Interviewer: The target is a glutaredoxin family protein from Actinomycetota: MGDGAAPRDADARRRLRPRRAAGRGGDRHAGHLPVAEVVLYHAEGCHLCERARGVVAGLRGELGFELREVDITGDPALEAEYRQWLPVVEIDGRRRFTYYVQPDAFRRAVAQAGR

The starting minibinder is: GLSLQDLIRIVEVYREAEYGSLRERRQFVDFIREEVREFRANPAASEEAKAIAQRQVDRLEAELAALAQ

Designer: Every structure and binding effect here comes from computation, not measurement.

Interviewer: The first round makes E24D and E38R in the binder's second helix. What happens?

Designer: The pair is predicted to strengthen binding greatly, and it becomes the incumbent. The shorter D24 gives up a salt bridge with the target's R108 but hydrogen-bonds to the backbone of target D104 and A105, despite D104's like charge. The pose shifts, and binder S21 also hydrogen-bonds to D104. Residue 38 only grazes target H47 either way. Neither swap can be credited alone.

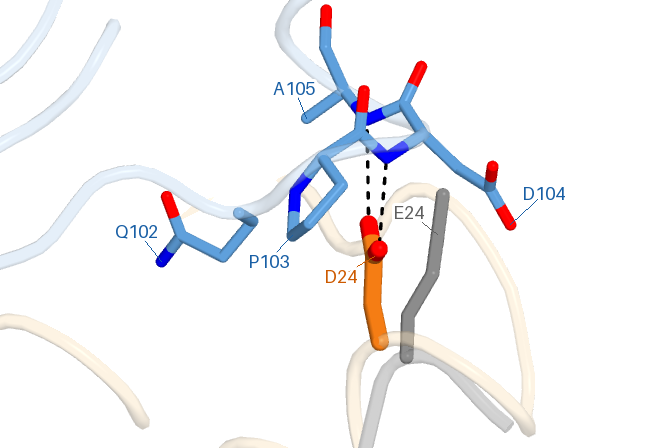
E24D beside target Q102, D104 and A105, with the old binder overlaid on the new pose, the old side chain gray, the new orange and target residues blue. Only one of the repeated predictions is pictured each time, with dashes for its possible hydrogen bonds; a bond that most other predictions lack is treated as absent in the text.

Interviewer: What about V13T, E16Q and D24E?

Designer: They are predicted to weaken binding, so the incumbent stays. Valine 13 rests against the target's Y99, while the more polar threonine hardly reaches it. Q16 loses a faint contact with target M1. E24 recovers the bridge to target R108, but the backbone hydrogen bonds go, as does binder S21's bond. Any of these losses could contribute.

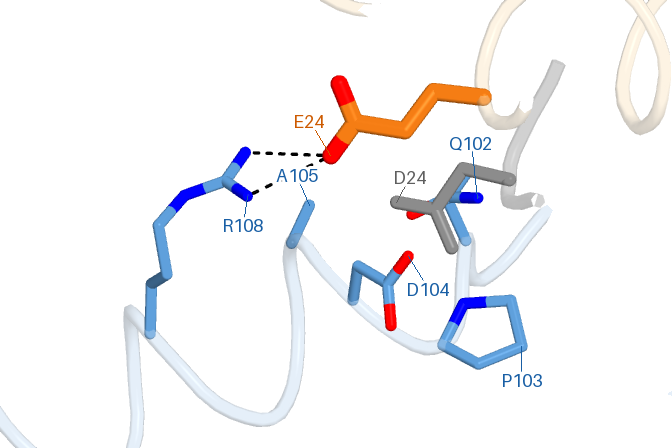
D24E among target Q102, D104, A105 and R108.

Interviewer: Next come L2F, E12A and E18R.

Designer: Predicted binding is much weaker. Binder residue 2 lies against target L48 as either leucine or phenylalanine, and residue 12 has no lasting contact. E18 sits lightly against target A105 and R108, which R18 leaves. Putting a positive charge near R108 may be unfavorable, but the contacts explain little.

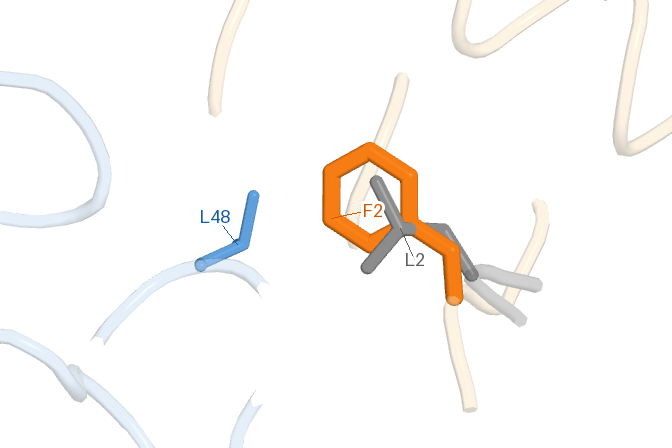
L2F next to target L48.

Interviewer: And I8L with I10M, in the first helix?

Designer: Predicted binding is essentially unchanged, and we keep the incumbent. Binder residue 8 stays off the target, and methionine 10 takes over isoleucine's hydrophobic contact with target Y99. In a shifted pose, binder R9 gains target W85 and a hydrogen bond to Y99, while binder S21 loses target D104. Those changes may cancel.

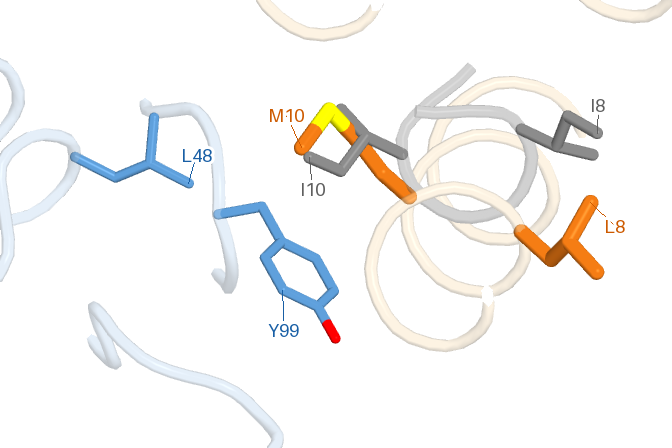
I10M and I8L, shown with target L48 and Y99.

Interviewer: How do Y14S, F28L and F31Q fare?

Designer: That set is predicted to weaken binding. Binder F31 lies across the target's L48, R51 and Y100. Glutamine keeps only Y100 of those, though it hydrogen-bonds to target Q102 and the V101 backbone. L28 still touches Y100 but loses a backbone hydrogen bond to it, and S14 drops a slight contact with Q102. The pose moves, and the new polar bonds apparently don't replace the broad aromatic surfaces.

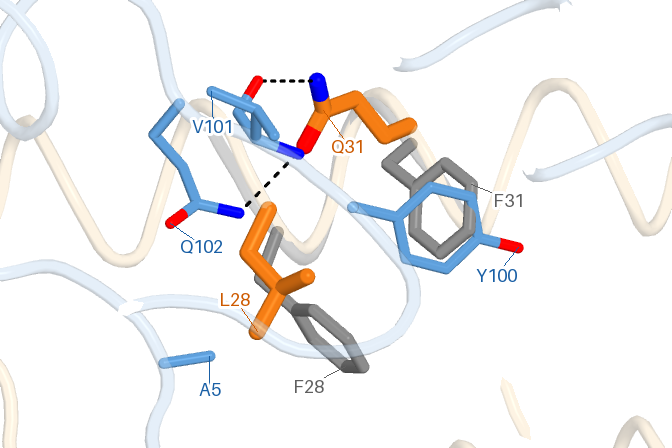
F31Q and F28L near target Y100, V101 and Q102, with the old binder overlaid on the new pose.

Interviewer: Suppose we make V13T, E16R and R38Q.

Designer: The prediction hardly moves, so none is kept. This time threonine, close to valine in shape, holds the contact with target Y99. Binder residues 16 and 38 lose only glancing contacts, with target M1 and H47. So V13T need not be costly, and the arginine at 38 looks dispensable here.

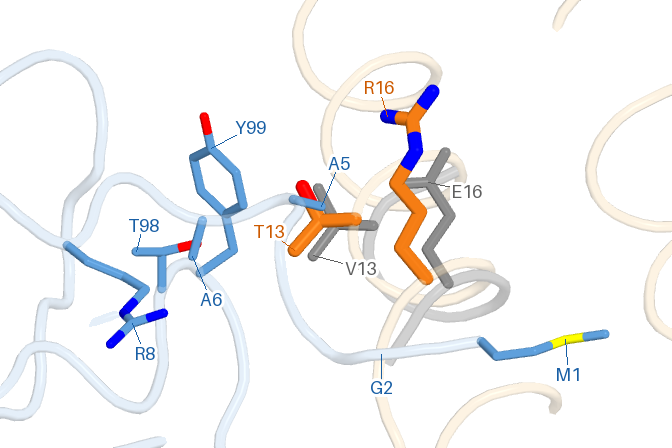
V13T and E16R, with target M1, T98 and Y99.

Interviewer: What do F28K and F31Y do?

Designer: They are predicted to weaken binding severely, and no reliable pose emerges, so the new contacts are unknown. In the incumbent, both phenylalanines lean on the target's Y100. Adding a charge and a hydroxyl to that nonpolar patch could be costly, though I can't separate the two.

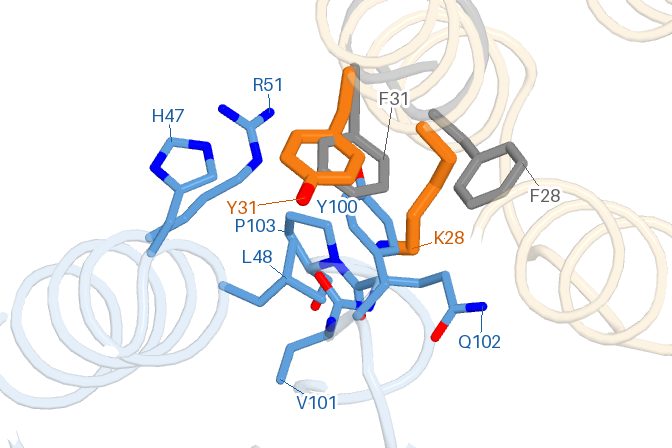
F31Y and F28K near target L48, R51 and Y100, with the variant overlaid on the earlier design's pose.

Interviewer: Now take D24E with A41R.

Designer: Binding is predicted to stay about level, and the incumbent holds. Binder residue 41 is off the interface before and after. E24 trades the backbone hydrogen bonds for the salt bridge with target R108, and as the pose shifts, binder S21 releases target D104 while binder Q27 bonds to target Q102. Either acid seems workable, which cautions against crediting the first round to aspartate alone.

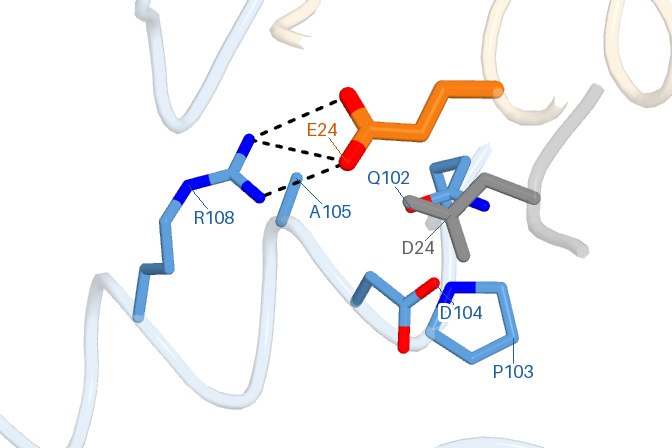
D24E with target Q102, D104, A105 and R108.

Interviewer: What follows from R9V and S21Y?

Designer: A large predicted weakening of binding, with a different pose. Binder R9 lies along target Y99, whereas valine only brushes target R51. The small S21 hydrogen-bonds to target D104, but tyrosine ends up elsewhere, against target G45, C46 and L86, with a backbone bond to R83. Lost reach at 9 or added bulk at 21 could each dislodge the binder.

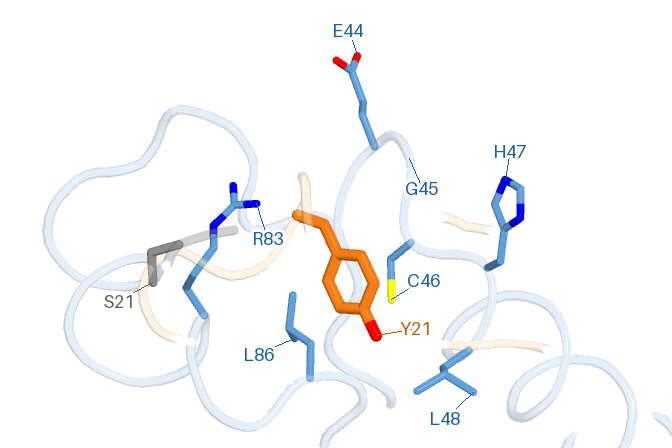
S21Y near target G45, C46, R83 and L86, with the old binder overlaid on the new pose.

Interviewer: Then E16D, A17E and Q27L?

Designer: These make no real difference to predicted binding and aren't adopted. Binder residues 16 and 17 lose marginal contacts with target M1 and Q102. Leucine 27 settles against target P103, which glutamine only skims. That is a reasonable nonpolar match, but the set shows no net benefit.

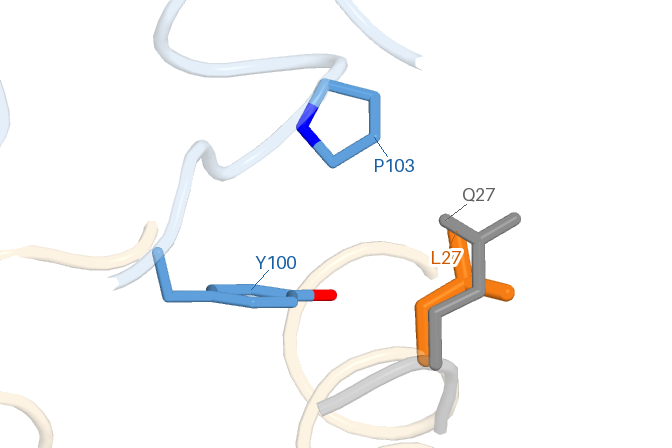
Q27L beside target Y100 and P103.

Interviewer: How about R9T and D24A?

Designer: Together they are predicted to weaken binding sharply, leaving no trustworthy pose. Threonine lacks the length that arginine lays against target Y99, and alanine cannot make aspartate's hydrogen bonds to the target backbone. Both rounds that shorten binder R9 fare badly, although each includes another swap.

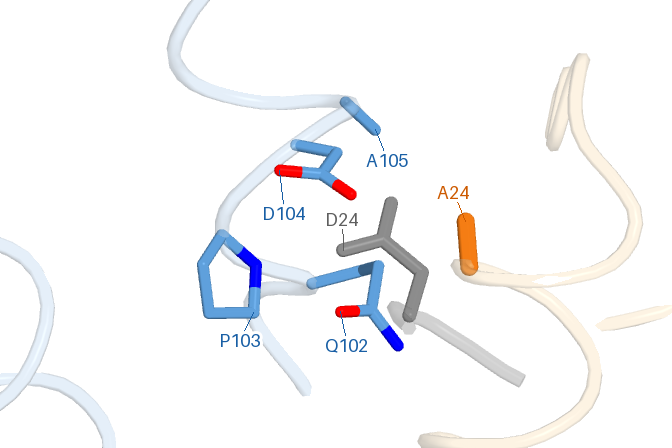
D24A with target Q102, D104 and A105.

Interviewer: Consider A17H, S21N and R38H.

Designer: Weaker binding is predicted. H17 reaches target M1 and G2, but N21 loses serine's hydrogen bond to target D104, and H38 leaves target H47. The shifted pose also takes binder R9 off target Y99. Since the S21 bond disappears in neutral rounds too, the Y99 loss may matter more.

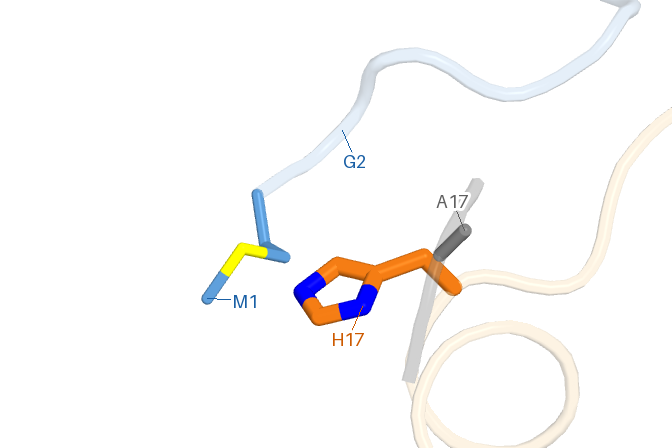
A17H beside target M1 and G2, with the old binder overlaid on the new pose.

Interviewer: What is the effect of V13A, R23D and D24F?

Designer: Predicted binding falls steeply, and the pose is too uncertain to read. Binder R23 forms a salt bridge with target D104, so aspartate would turn attraction into repulsion. Phenylalanine 24 offers no side-chain hydrogen bonds, and alanine 13 has less surface for target Y99. All three are plausible causes.

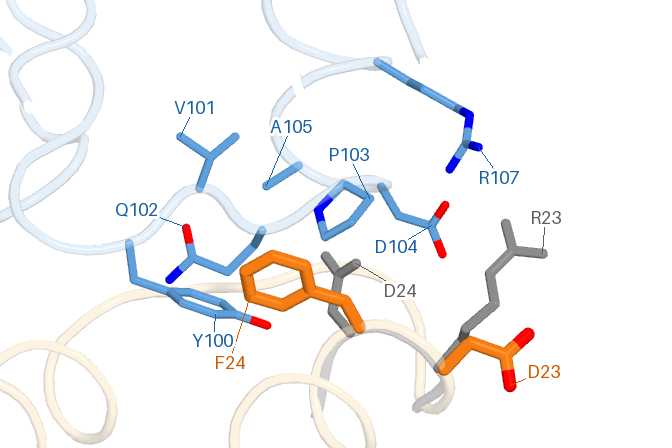
D24F and R23D near target Q102, D104 and R107, with the variant overlaid on the earlier design's pose.

Interviewer: And V13L, E16L and F28M?

Designer: This trio is predicted to weaken binding greatly. Binder L13 still meets target Y99, and L16 loses only a faint touch on target M1. M28 stays against target Y100 but without the backbone hydrogen bond. Every set replacing F28 has fared worse, so its flat ring may position the binder in a way other side chains don't.

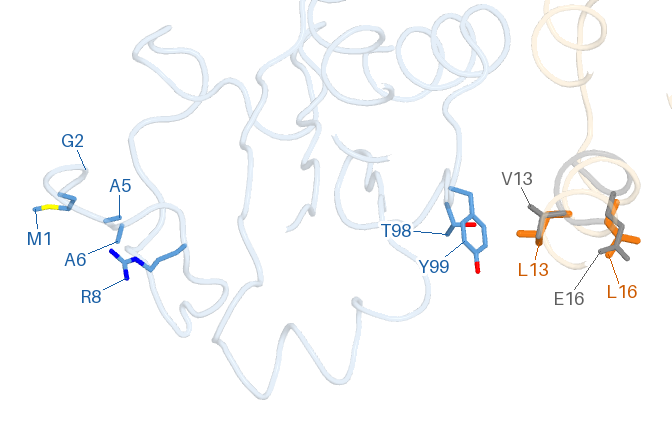
V13L and E16L, with target M1, T98 and Y99.

Interviewer: What about A17L and E18V in the binder's loop?

Designer: Here too, binding is predicted to be far weaker. Light contacts with target Q102, A105 and R108 vanish, and the pose shifts, although binder R38 gains a hydrogen bond to target H47. Such small losses don't explain the size of the drop. Both sets that remove E18 do poorly, hinting that its charge or its role in shaping the loop matters.

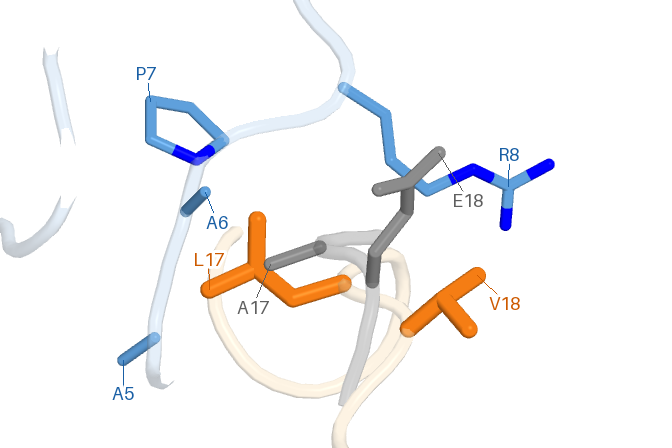
E18V and A17L near target A5, A6, P7 and R8, with the old binder overlaid on the new pose.

Interviewer: Next are I10M, Y19F and D24E.

Designer: The combination is predicted to strengthen binding and becomes the new incumbent. M10 keeps the contact with target Y99. F19 loses a backbone hydrogen bond to target R108, while E24 forms a salt bridge with that arginine. As the pose shifts, binder S21 leaves target D104, and binder R9 gains target Q84, W85 and a hydrogen bond to Y99. I10M and D24E each appear in a neutral round, so Y19F or the combination may be responsible, but nothing isolates it.

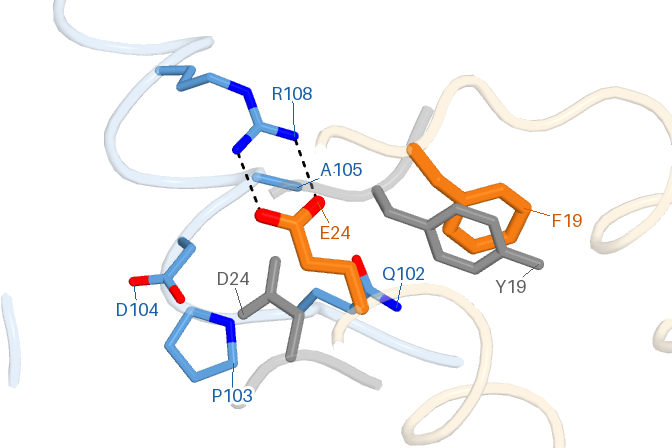
D24E and Y19F, with target Q102, D104, A105 and R108.

Interviewer: On that incumbent, what do V13T and N42D give?

Designer: No appreciable change in predicted binding, so neither is kept. Threonine again preserves valine's contact with target Y99, and binder residue 42 remains clear of the target.

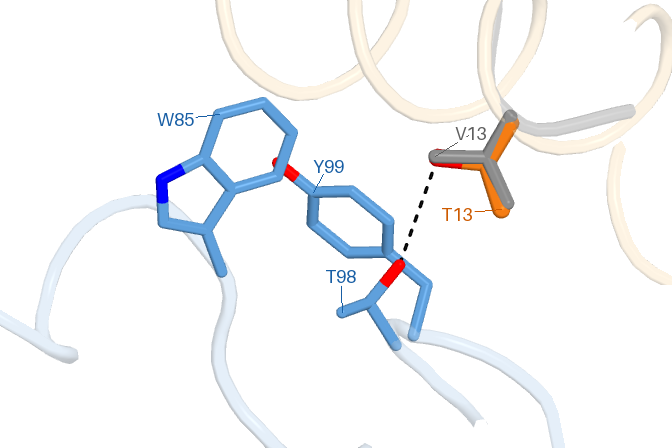
V13T with target W85, T98 and Y99.

Interviewer: Which design comes out best overall?

Designer: The one carrying I10M, Y19F and E38R, with residue 24 back at glutamate. It is predicted to bind far more strongly than the start, with a confidently modelled interface. Its sequence is: GLSLQDLIRMVEVYREAEFGSLRERRQFVDFIREEVRRFRANPAASEEAKAIAQRQVDRLEAELAALAQ

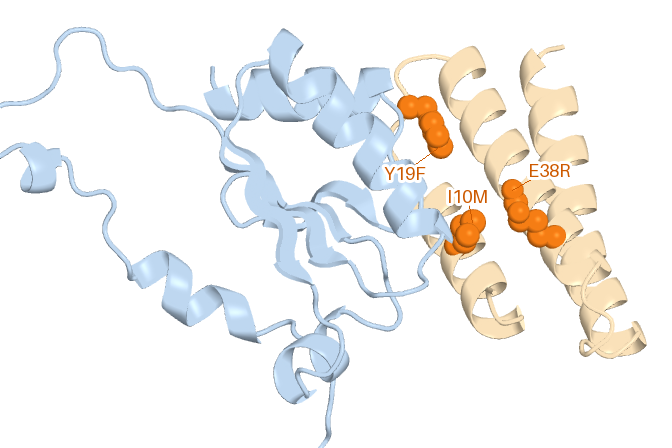
The whole final complex, with the target pale blue, the binder pale orange and side chains that differ from the start as orange spheres.

Interviewer: So what does this target want from a binder?

Designer: The predictions favor covering its two neighboring tyrosines. Target Y99 takes a long arginine at binder position 9, which also reaches target Q84 and W85, along with methionine or isoleucine at 10 and valine, or often threonine, at 13. Target Y100 takes phenylalanines at 28 and 31, with F31 and binder L2 also covering target L48.

Around that core they favor complementary polar groups: binder R23 against target D104, binder E35 against target H47 and R51, and an acid at 24, either glutamate for target R108 or aspartate for the nearby backbone.

They disfavor shortening R9, replacing either core phenylalanine, reversing R23's charge, putting nonpolar residues at 24, enlarging S21 or removing E18. Those warnings all rest on combined swaps, so the blame on any one position remains an inference.